# Mutating a minibinder against an LprI-like protein

The target is the lysozyme inhibitor LprI-like N-terminal domain-containing protein from Alphaproteobacteria.

Target sequence: MKELVILSAMLMAAFPATAQDDPEVDCENPVTQMEMTYCAEQDFAEADEQLNAQYKVTRQAMKDWDGDAMDGLGSAADALLASQRAWLAFRDAQCAFYGYQARGGTVEPMLIYGCQAELTRQRTQQLKEQTDLMGGN

Starting binder sequence: EPPRTPKEYFQQVFEAALAQSDDPEIRALAEEGLRIAAKVDGDIDFDDLDGKRALYKLQRIRFKIARVARELAAA

Modelled complex:
């Protein structure tokens, strides 16, 4: 998971706020395609933050489930990592496919972000349920 | 019956939510979705600004309904 989180550490200059210092986009009623895409991207970013937080909780719970006995049968923590990598590849491929309904148009990225946000929230819930089942949180 | 257009798809989703749920938040969201879909003349036009805005709102409502339903099932 660390490799998936550390995609590219951007050196964020102090500039990022020039375009969005004062105005807030109303994501309940955006007006332009640029606003709609921005809001969908923010929704995905929020869902991604929630998944990353849940993943850390789930990973610790699976390490606790594994305990000290590493008897060569594999581990729940390793299975979780493999599962997360496979799921990430699925999410991105499925949402690219979903975006094909508007391929090459201005709504395509908006549809992709919306799909990614939804699948990411579903995954967060799946991990929470597995954590509760095995770890008791 | 399968939907023939994107507008029909959303209408069917929201009508199904009203048929399947007594939850007031889900019902309010589904009713809002139906009102938005009803304002679309013909089918949703992905190249028209009003069509794009309708699509944005309808997709967002659909996913909100799905989220609320999952939260209720997990309670």
């Amino acid at each position: 998971m660390k490799e998936l989180v550390i995609l590219s550490a951007m050196l964020m200059a102090a500039f990022p706020a020039t375009a969005q210092d004062d105005p807030e986009v109303d994501c309940e009623n955006p007006v332009t395609q640029m606003e709609m895409t921005y809001c969908a991207e923010q929704d995905f970013a929020e869902a991604d933050e929630q998944l990353n937080a849940q993943y850390k909780v789930t990973r610790q719970a699976m390490k606790d489930w594994d305990g000290d006995a590493m008897d060569g049968l594999g581990s729940a923590a390793d299975a979780l990592l493999a599962s997360q990598r496979a799921w990430l590849a699925f999410r991105d491929a499925q949402c690219a496919f979903y975006g094909y309904q508007a391929r090459g148009g201005t709504v395509e990225p908006m549809l992709i972000y919306g799909c990614q946000a939804e699948l990411t929230r579903q995954r967060t819930q799946q991990l929470k349920e597995q954590t509760d089942l095995m770890g008791g949180n | 019956e399968p939907p023939r257009t994107p507008k029909e798809y959303f209408q069917q989703v929201f009508e199904a939510a009203l048929a399947q749920s007594d939850d007031p938040e889900i019902r309010a969201l589904a009713e809002e979705g139906l009102r938005i879909a009803a304002k679309v003349d013909g089918d949703i036009d992905f190249d028209d600004l009003d069509g794009k805005r309708a699509l944005y709102k309808l997709q967002r409502i659909r996913f909100k309904i799905a989220r609320v339903a999952r939260e209720l099932a997990a309670a």

All structures and outcomes here are computed predictions, and no experiment has confirmed them.

Candidate 1. Binder Tyr56 lies against target Pro30, Met36, Cys39 and Met110 and hydrogen-bonds to the Cys27 backbone. Is Y56T harmful or helpful to the complex, compared with the reference (the best design so far, initially the starting binder)? Prediction: very harmful. No reliable bound arrangement emerges. Threonine is probably too short to cover this nonpolar patch or reach the backbone.

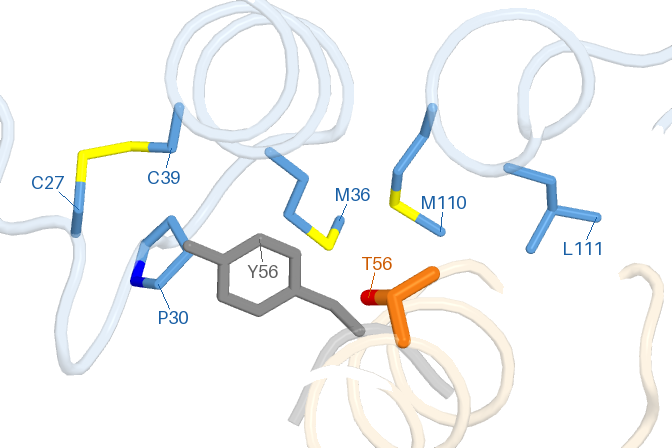
Y56T overlaid on the reference pose, with the old side chain gray, the new one orange, and target residues including Cys27, Met36 and Met110 blue. Here and below, any dashes link polar atoms that lie close in one sampled model; a bond that most other predictions lack is treated as absent in the text.

Candidate 2. Binder Leu49 grazes target Val31, Gln33 and Met36. Binder Arg53 and Lys57 hydrogen-bond to target Asn29, and Arg53 also meets the target's Pro30 backbone and Met36. Would the L49K, R53K, K57R variant bind more weakly than the reference, or more strongly? Prediction: more weakly, most likely. Its placement is uncertain. The swaps at 53 and 57 preserve charge, so altered hydrogen-bond geometry or the new charge at 49 may be responsible.

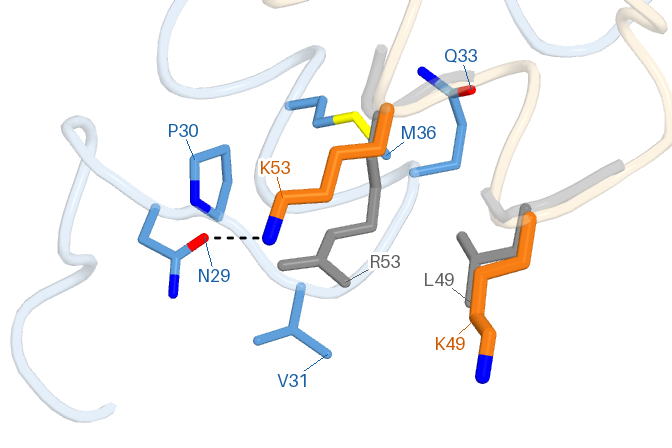
R53K and L49K beside target Asn29, Pro30, Val31, Gln33 and Met36.

Candidate 3. Binder Arg53 bonds to the target loop at Asn29 and Pro30, while binder Arg60 forms a salt bridge with target Glu28. Do R53K and R60M make the binder stickier? Prediction: no, far less sticky. No dependable pose results. Methionine cannot form a salt bridge and lysine is shorter than arginine, which together may release the loop.

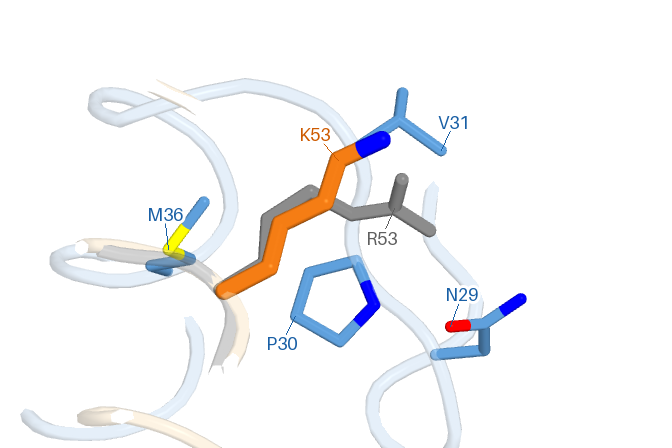
R53K with target Asn29, Pro30, Val31 and Met36.

Candidate 4. Binder Lys52 touches target Met36 and Val107 and hydrogen-bonds to Thr106. Binder Tyr56 covers the nonpolar patch, and Lys57 bonds to target Asn29. Are K52Q, Y56W and K57R tolerated without loss of affinity? Prediction: no, affinity is lost. The new contacts are unclear. Tryptophan may fit the tyrosine's site poorly, though no mutation is isolated here.

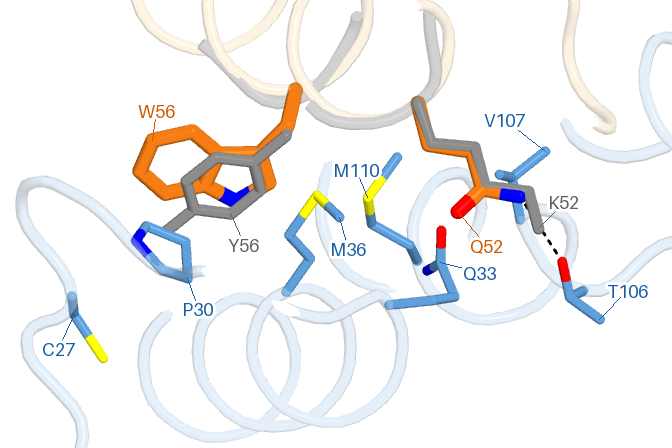
Y56W and K52Q among target residues including Cys27, Met36, Thr106 and Met110.

Candidate 5. Phe46, in a binder loop, rests on target Gln101 and Val107. Is F46W harmful or helpful to the complex? Prediction: harmful. The binder cannot be placed reliably, perhaps because the double ring is too bulky here.

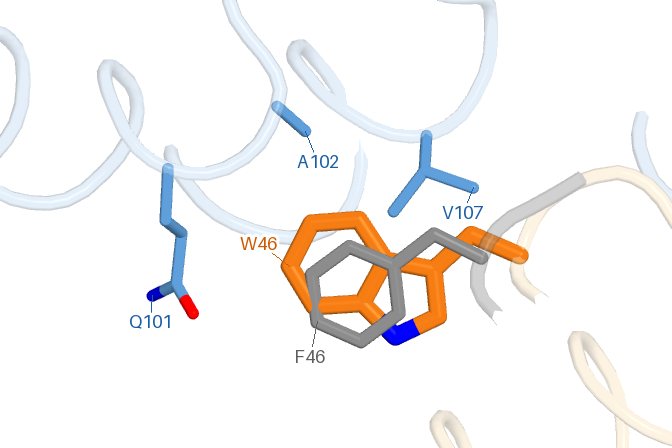
F46W near target Gln101, Ala102 and Val107.

Candidate 6. Binder Leu49 skims target Val31, Gln33 and Met36, while binder Lys64 and Arg70 form salt bridges with target Glu28 and Glu118, respectively. Would the L49F, K64N, R70K variant bind more weakly or more strongly? Prediction: more weakly, most likely. Its pose is unresolved. Lost charge at 64, shorter reach at 70 or crowding at 49 could each contribute.

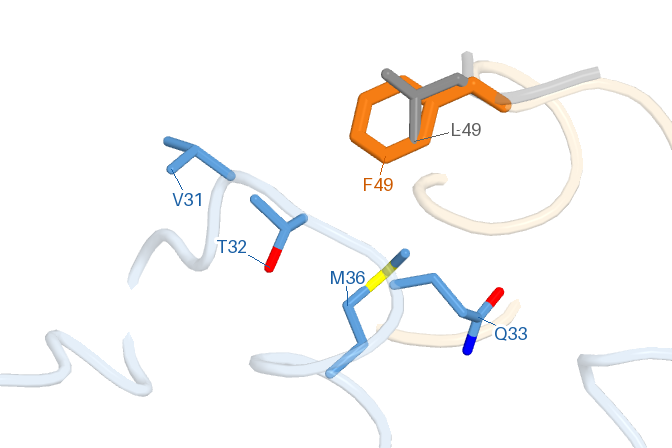
L49F beside target Val31, Thr32, Gln33 and Met36.

Candidate 7. Binder Arg53 hydrogen-bonds to target Asn29 and Pro30, and binder Gln59 to target Tyr98. Do R53A and Q59L make the binder stickier? Prediction: no, much less sticky. No convincing complex appears. Neither new side chain can hydrogen-bond, which plausibly explains the loss.

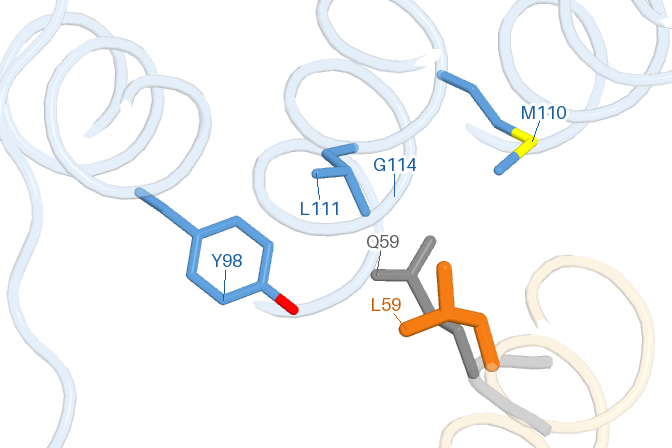
Q59L with target Tyr98, Met110, Leu111 and Gly114.

Candidate 8. Binder Arg60 pairs with target Glu28, and binder Ala74 just reaches target Gln125. Are R60Y and A74S tolerated without loss of affinity? Prediction: no, affinity falls. The bound geometry is uncertain, but removing the charge opposite Glu28 seems the likelier cause.

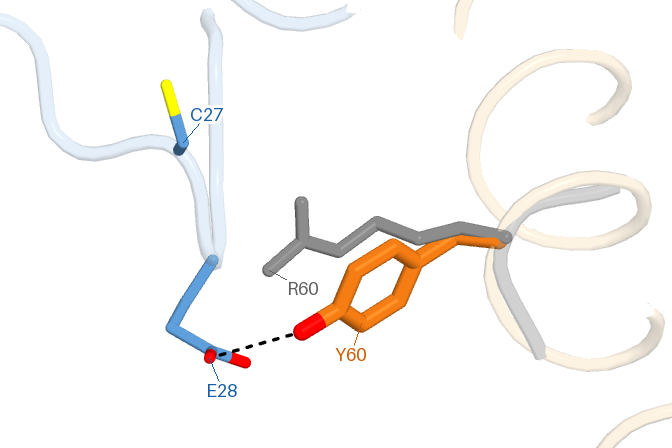
R60Y beside target Cys27 and Glu28.

Candidate 9. Binder Leu55 sits against target Met110 and Leu111, next to binder Tyr56 on its nonpolar patch. Are L55N and Y56R harmful or helpful together? Prediction: very harmful. The binder finds no clear position. Polar and charged groups are probably poor partners for this greasy surface.

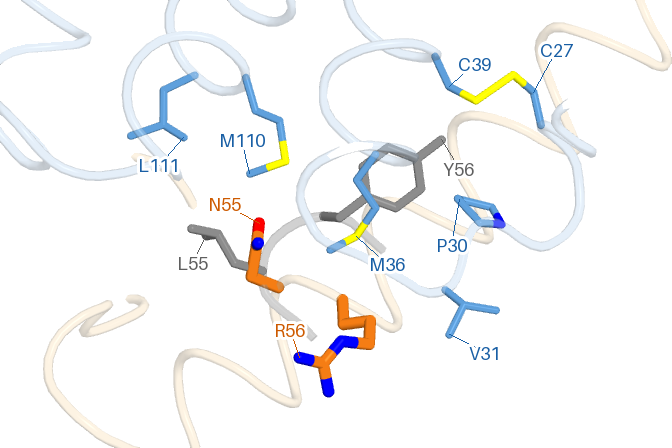
Y56R and L55N among target residues including Pro30, Met36, Met110 and Leu111.

Candidate 10. Binder Ala16 has no lasting target contact, binder Lys52 meets target Met36, Thr106 and Val107, and binder Arg62 hydrogen-bonds to target Tyr98. Would the A16G, K52Q, R62W variant bind more weakly or more strongly? Prediction: more strongly, most likely, and all three mutations enter the reference. Gln52 keeps the lysine's contacts, including the Thr106 hydrogen bond, and adds target Gln33, while Trp62 only brushes Tyr98. A neutral amide may be easier to bury than lysine, but the credit cannot be assigned, and K52Q was also part of the unfavorable candidate 4.

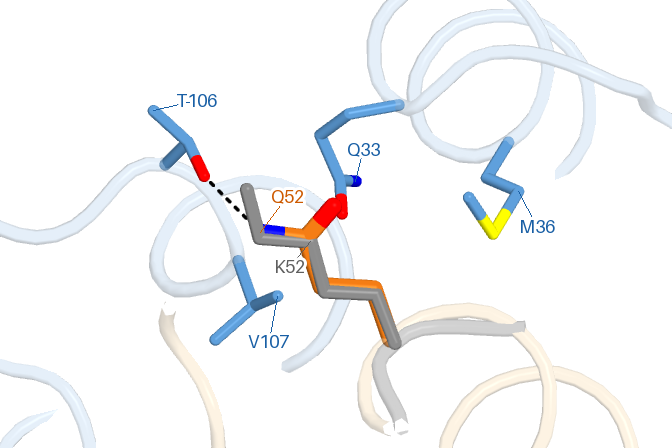
K52Q with target Gln33, Met36, Thr106 and Val107.

Candidate 11. Binder Arg60 pairs with target Glu28, while binder Arg70 pairs with target Glu118 and lies along Gln122 and Gln125. Do R60N and R70V make the binder stickier? Prediction: no, far less sticky. No trustworthy pose remains, plausibly because neutral replacements give up the salt bridges that position the helix.

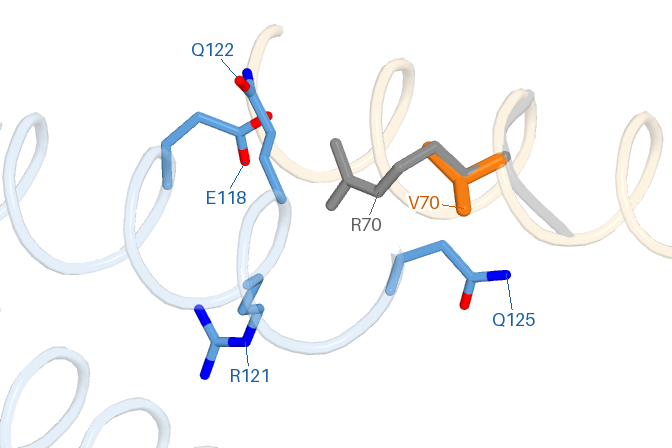
R70V overlaid on the reference pose, with target Glu118, Arg121, Gln122 and Gln125.

Candidate 12. Binder Leu55 nestles against target Val107, Met110 and Leu111. Is L55I tolerated without loss of affinity? Prediction: no, affinity is lost. Ile55 only grazes the same residues. Isoleucine branches closer to the backbone, so shape appears to matter as well as hydrophobicity.

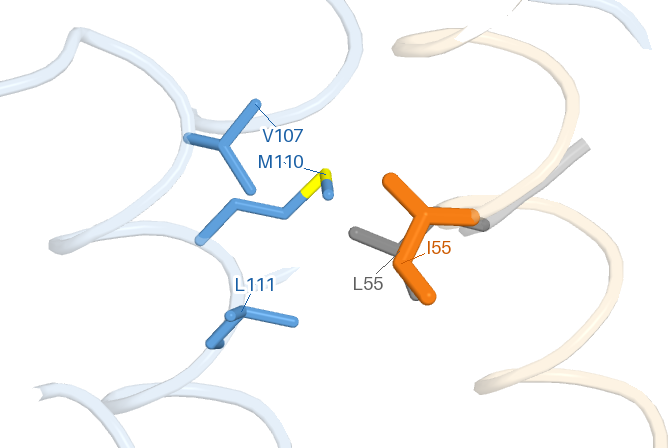
L55I beside target Val107, Met110 and Leu111.

Candidate 13. Binder Arg67 lies against target Arg121, although both are positively charged. Is R67Y harmful or helpful to the complex? Prediction: harmful. Tyr67 makes no persistent target contact. Arginines can stack, and their packing here may outweigh the repulsion.

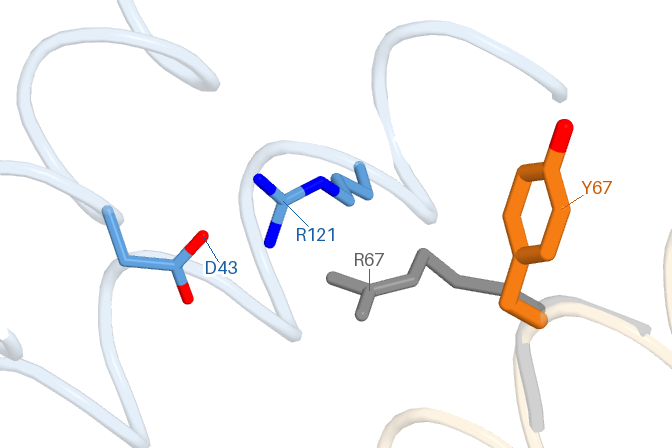
R67Y with target Asp43 and Arg121.

Candidate 14. Binder Gln59 hydrogen-bonds to target Tyr98, and binder Phe63 covers target Gly114 and Glu118. Would the Q59F, F63S variant bind more weakly or more strongly? Prediction: much more weakly, most likely. Its contacts cannot be assigned. Serine probably leaves a gap over the glycine, and phenylalanine at 59 cannot supply the hydrogen bond.

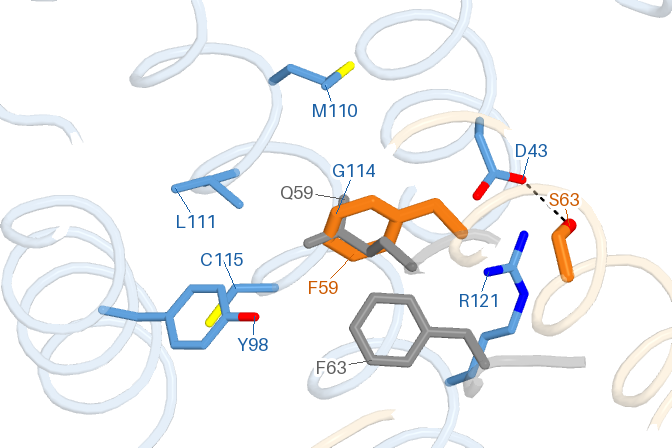
Q59F and F63S among target residues including Tyr98, Leu111, Gly114 and Cys115.

Candidate 15. Binder Ala66 makes only glancing contact with target Glu118. Does A66R make the binder stickier? Prediction: no, about equally sticky, so the reference stays. Arg66 forms a salt bridge with Glu118, but the one between binder Lys64 and target Glu28 disappears. The gain and loss may cancel.

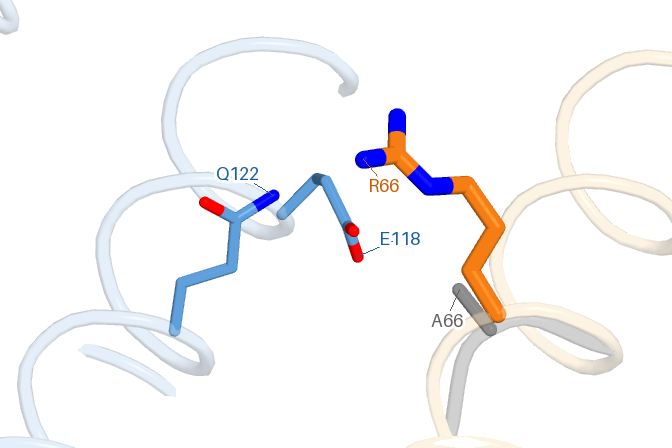
A66R near target Glu118 and Gln122.

Candidate 16. Binder Glu32 has no consistent target contact, and binder Phe46 rests on target Gln101, Ala102 and Val107. Are E32R and F46Y tolerated without loss of affinity? Prediction: yes, and affinity even improves, so both join the reference. Tyr46 keeps the packing and hydrogen-bonds to Gln101. Elsewhere, binder Arg53 regains its starting bond to target Asn29, and binder Gln52 leaves target Gln33. The added hydroxyl is a plausible cause, though E32R may contribute.

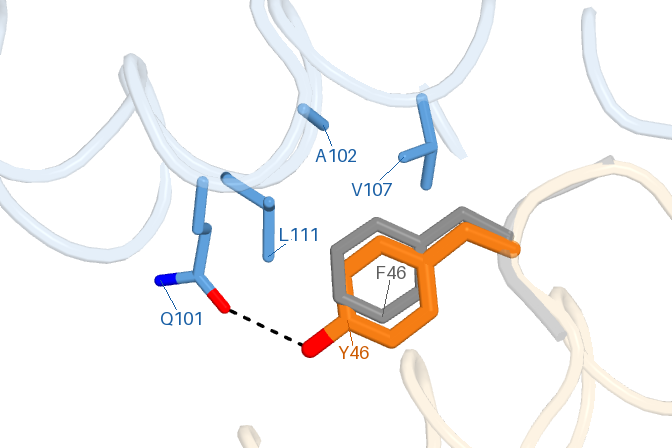
F46Y with target Gln101, Ala102, Val107 and Leu111.

Candidate 17. Binder Tyr56 occupies the patch around target Met36 and Met110, and binder Arg67 touches target Arg121. Are Y56R and R67K harmful or helpful together? Prediction: very harmful. No well-defined complex emerges. As in candidate 9, a charge on the nonpolar patch is the main suspect, although neither candidate tests it alone.

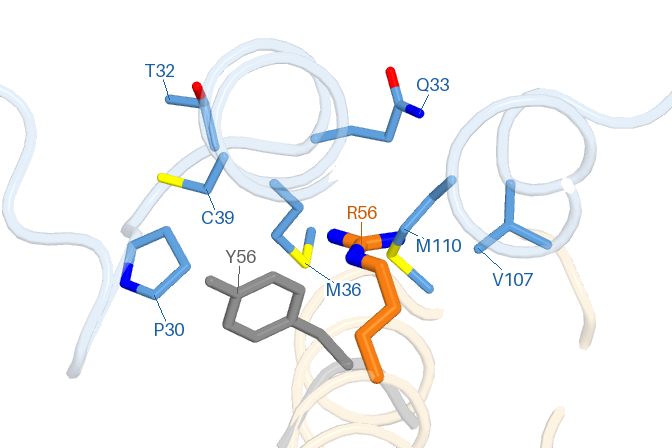
Y56R overlaid on the reference pose, with target residues including Pro30, Met36, Cys39 and Met110.

Candidate 18. Binder Arg67 still rests against the like-charged target Arg121. Would the R67M variant bind more weakly or more strongly? Prediction: more weakly, most likely. Met67 holds no stable contact, and binder Arg53 and Lys57 lose their bonds to target Asn29. As with tyrosine, removing the repulsion apparently fails to repay the lost packing.

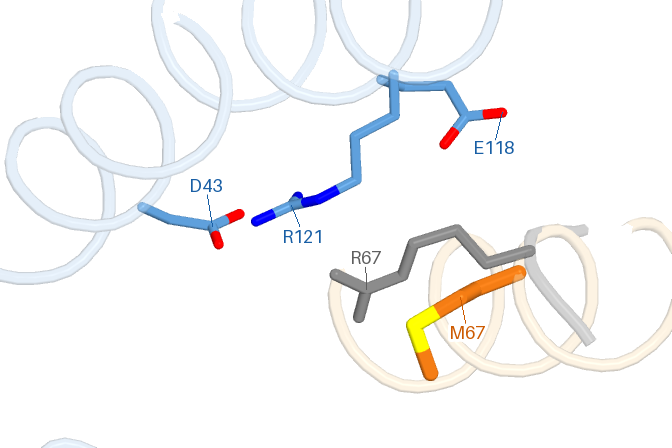
R67M with target Asp43, Glu118 and Arg121.

Candidate 19. Tyr9, in the binder's first helix, has no regular contact with the target. Does Y9F make the binder stickier? Prediction: yes, stickier, and it becomes the reference. Phe9 also stays off the target, yet binder Gln59 now packs against target Leu111, and binder Trp62 against target Tyr98. Direct contact cannot explain the gain, which may come from a shift in the binder's internal packing.

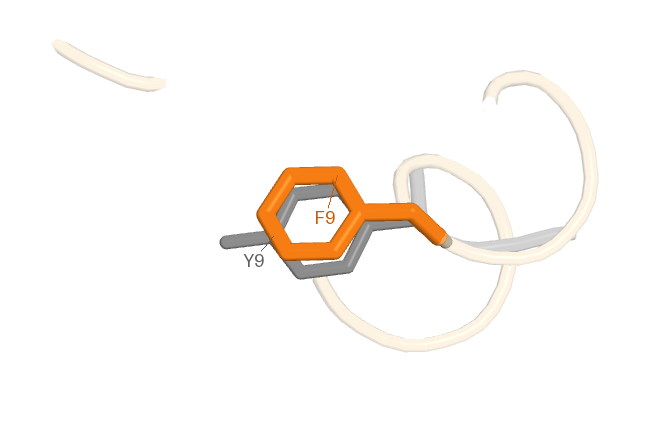
Y9F, with no target residue near enough to be drawn.

Candidate 19 is the best design overall. It carries Y9F, A16G, E32R, F46Y, K52Q and R62W, has a confidently modelled interface, and is predicted to bind far better than the start.

Final binder sequence: EPPRTPKEFFQQVFEGALAQSDDPEIRALAERGLRIAAKVDGDIDYDDLDGQRALYKLQRIWFKIARVARELAAA

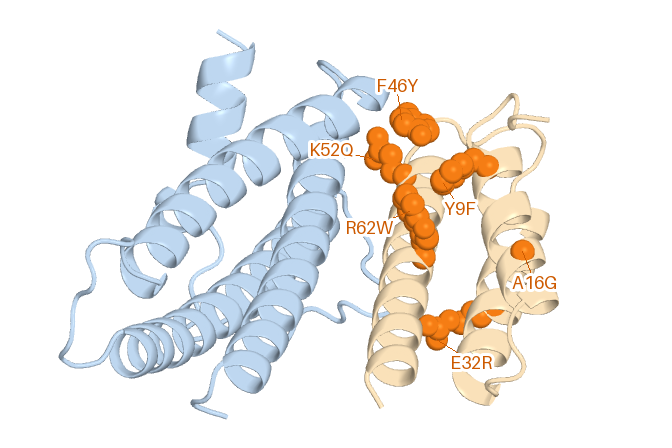
The whole final complex, with the target pale blue, the binder pale orange, and side chains that differ from the start as orange spheres.

The predictions favor an interface carried by the binder's third helix and loop position 46. At its center, they favor Tyr56 on target Pro30, Met36, Cys39 and Met110, bonded to the Cys27 backbone, and binder Leu55 on target Met110 and Leu111. Binder Phe63 lays a ring over target Gly114, and position 46 suits a tyrosine that both packs and bonds to target Gln101.

Around these, the favored binder offers hydrogen bonds from Gln52 to target Thr106, from Gln59 to target Tyr98, and from Arg53 and Lys57 to target Asn29. Its Trp62 also rests on target Tyr98, while its Arg60 and Arg70 pair with target Glu28 and Glu118. These positions, like 63, change only in combinations, so their individual importance is less certain.

The predictions argue against replacing binder Tyr56, using isoleucine at 55 or tryptophan at 46, and stripping away the hydrogen bonds and salt bridges. They also favor keeping binder Arg67 over tyrosine or methionine, even though it faces a positive charge on the target.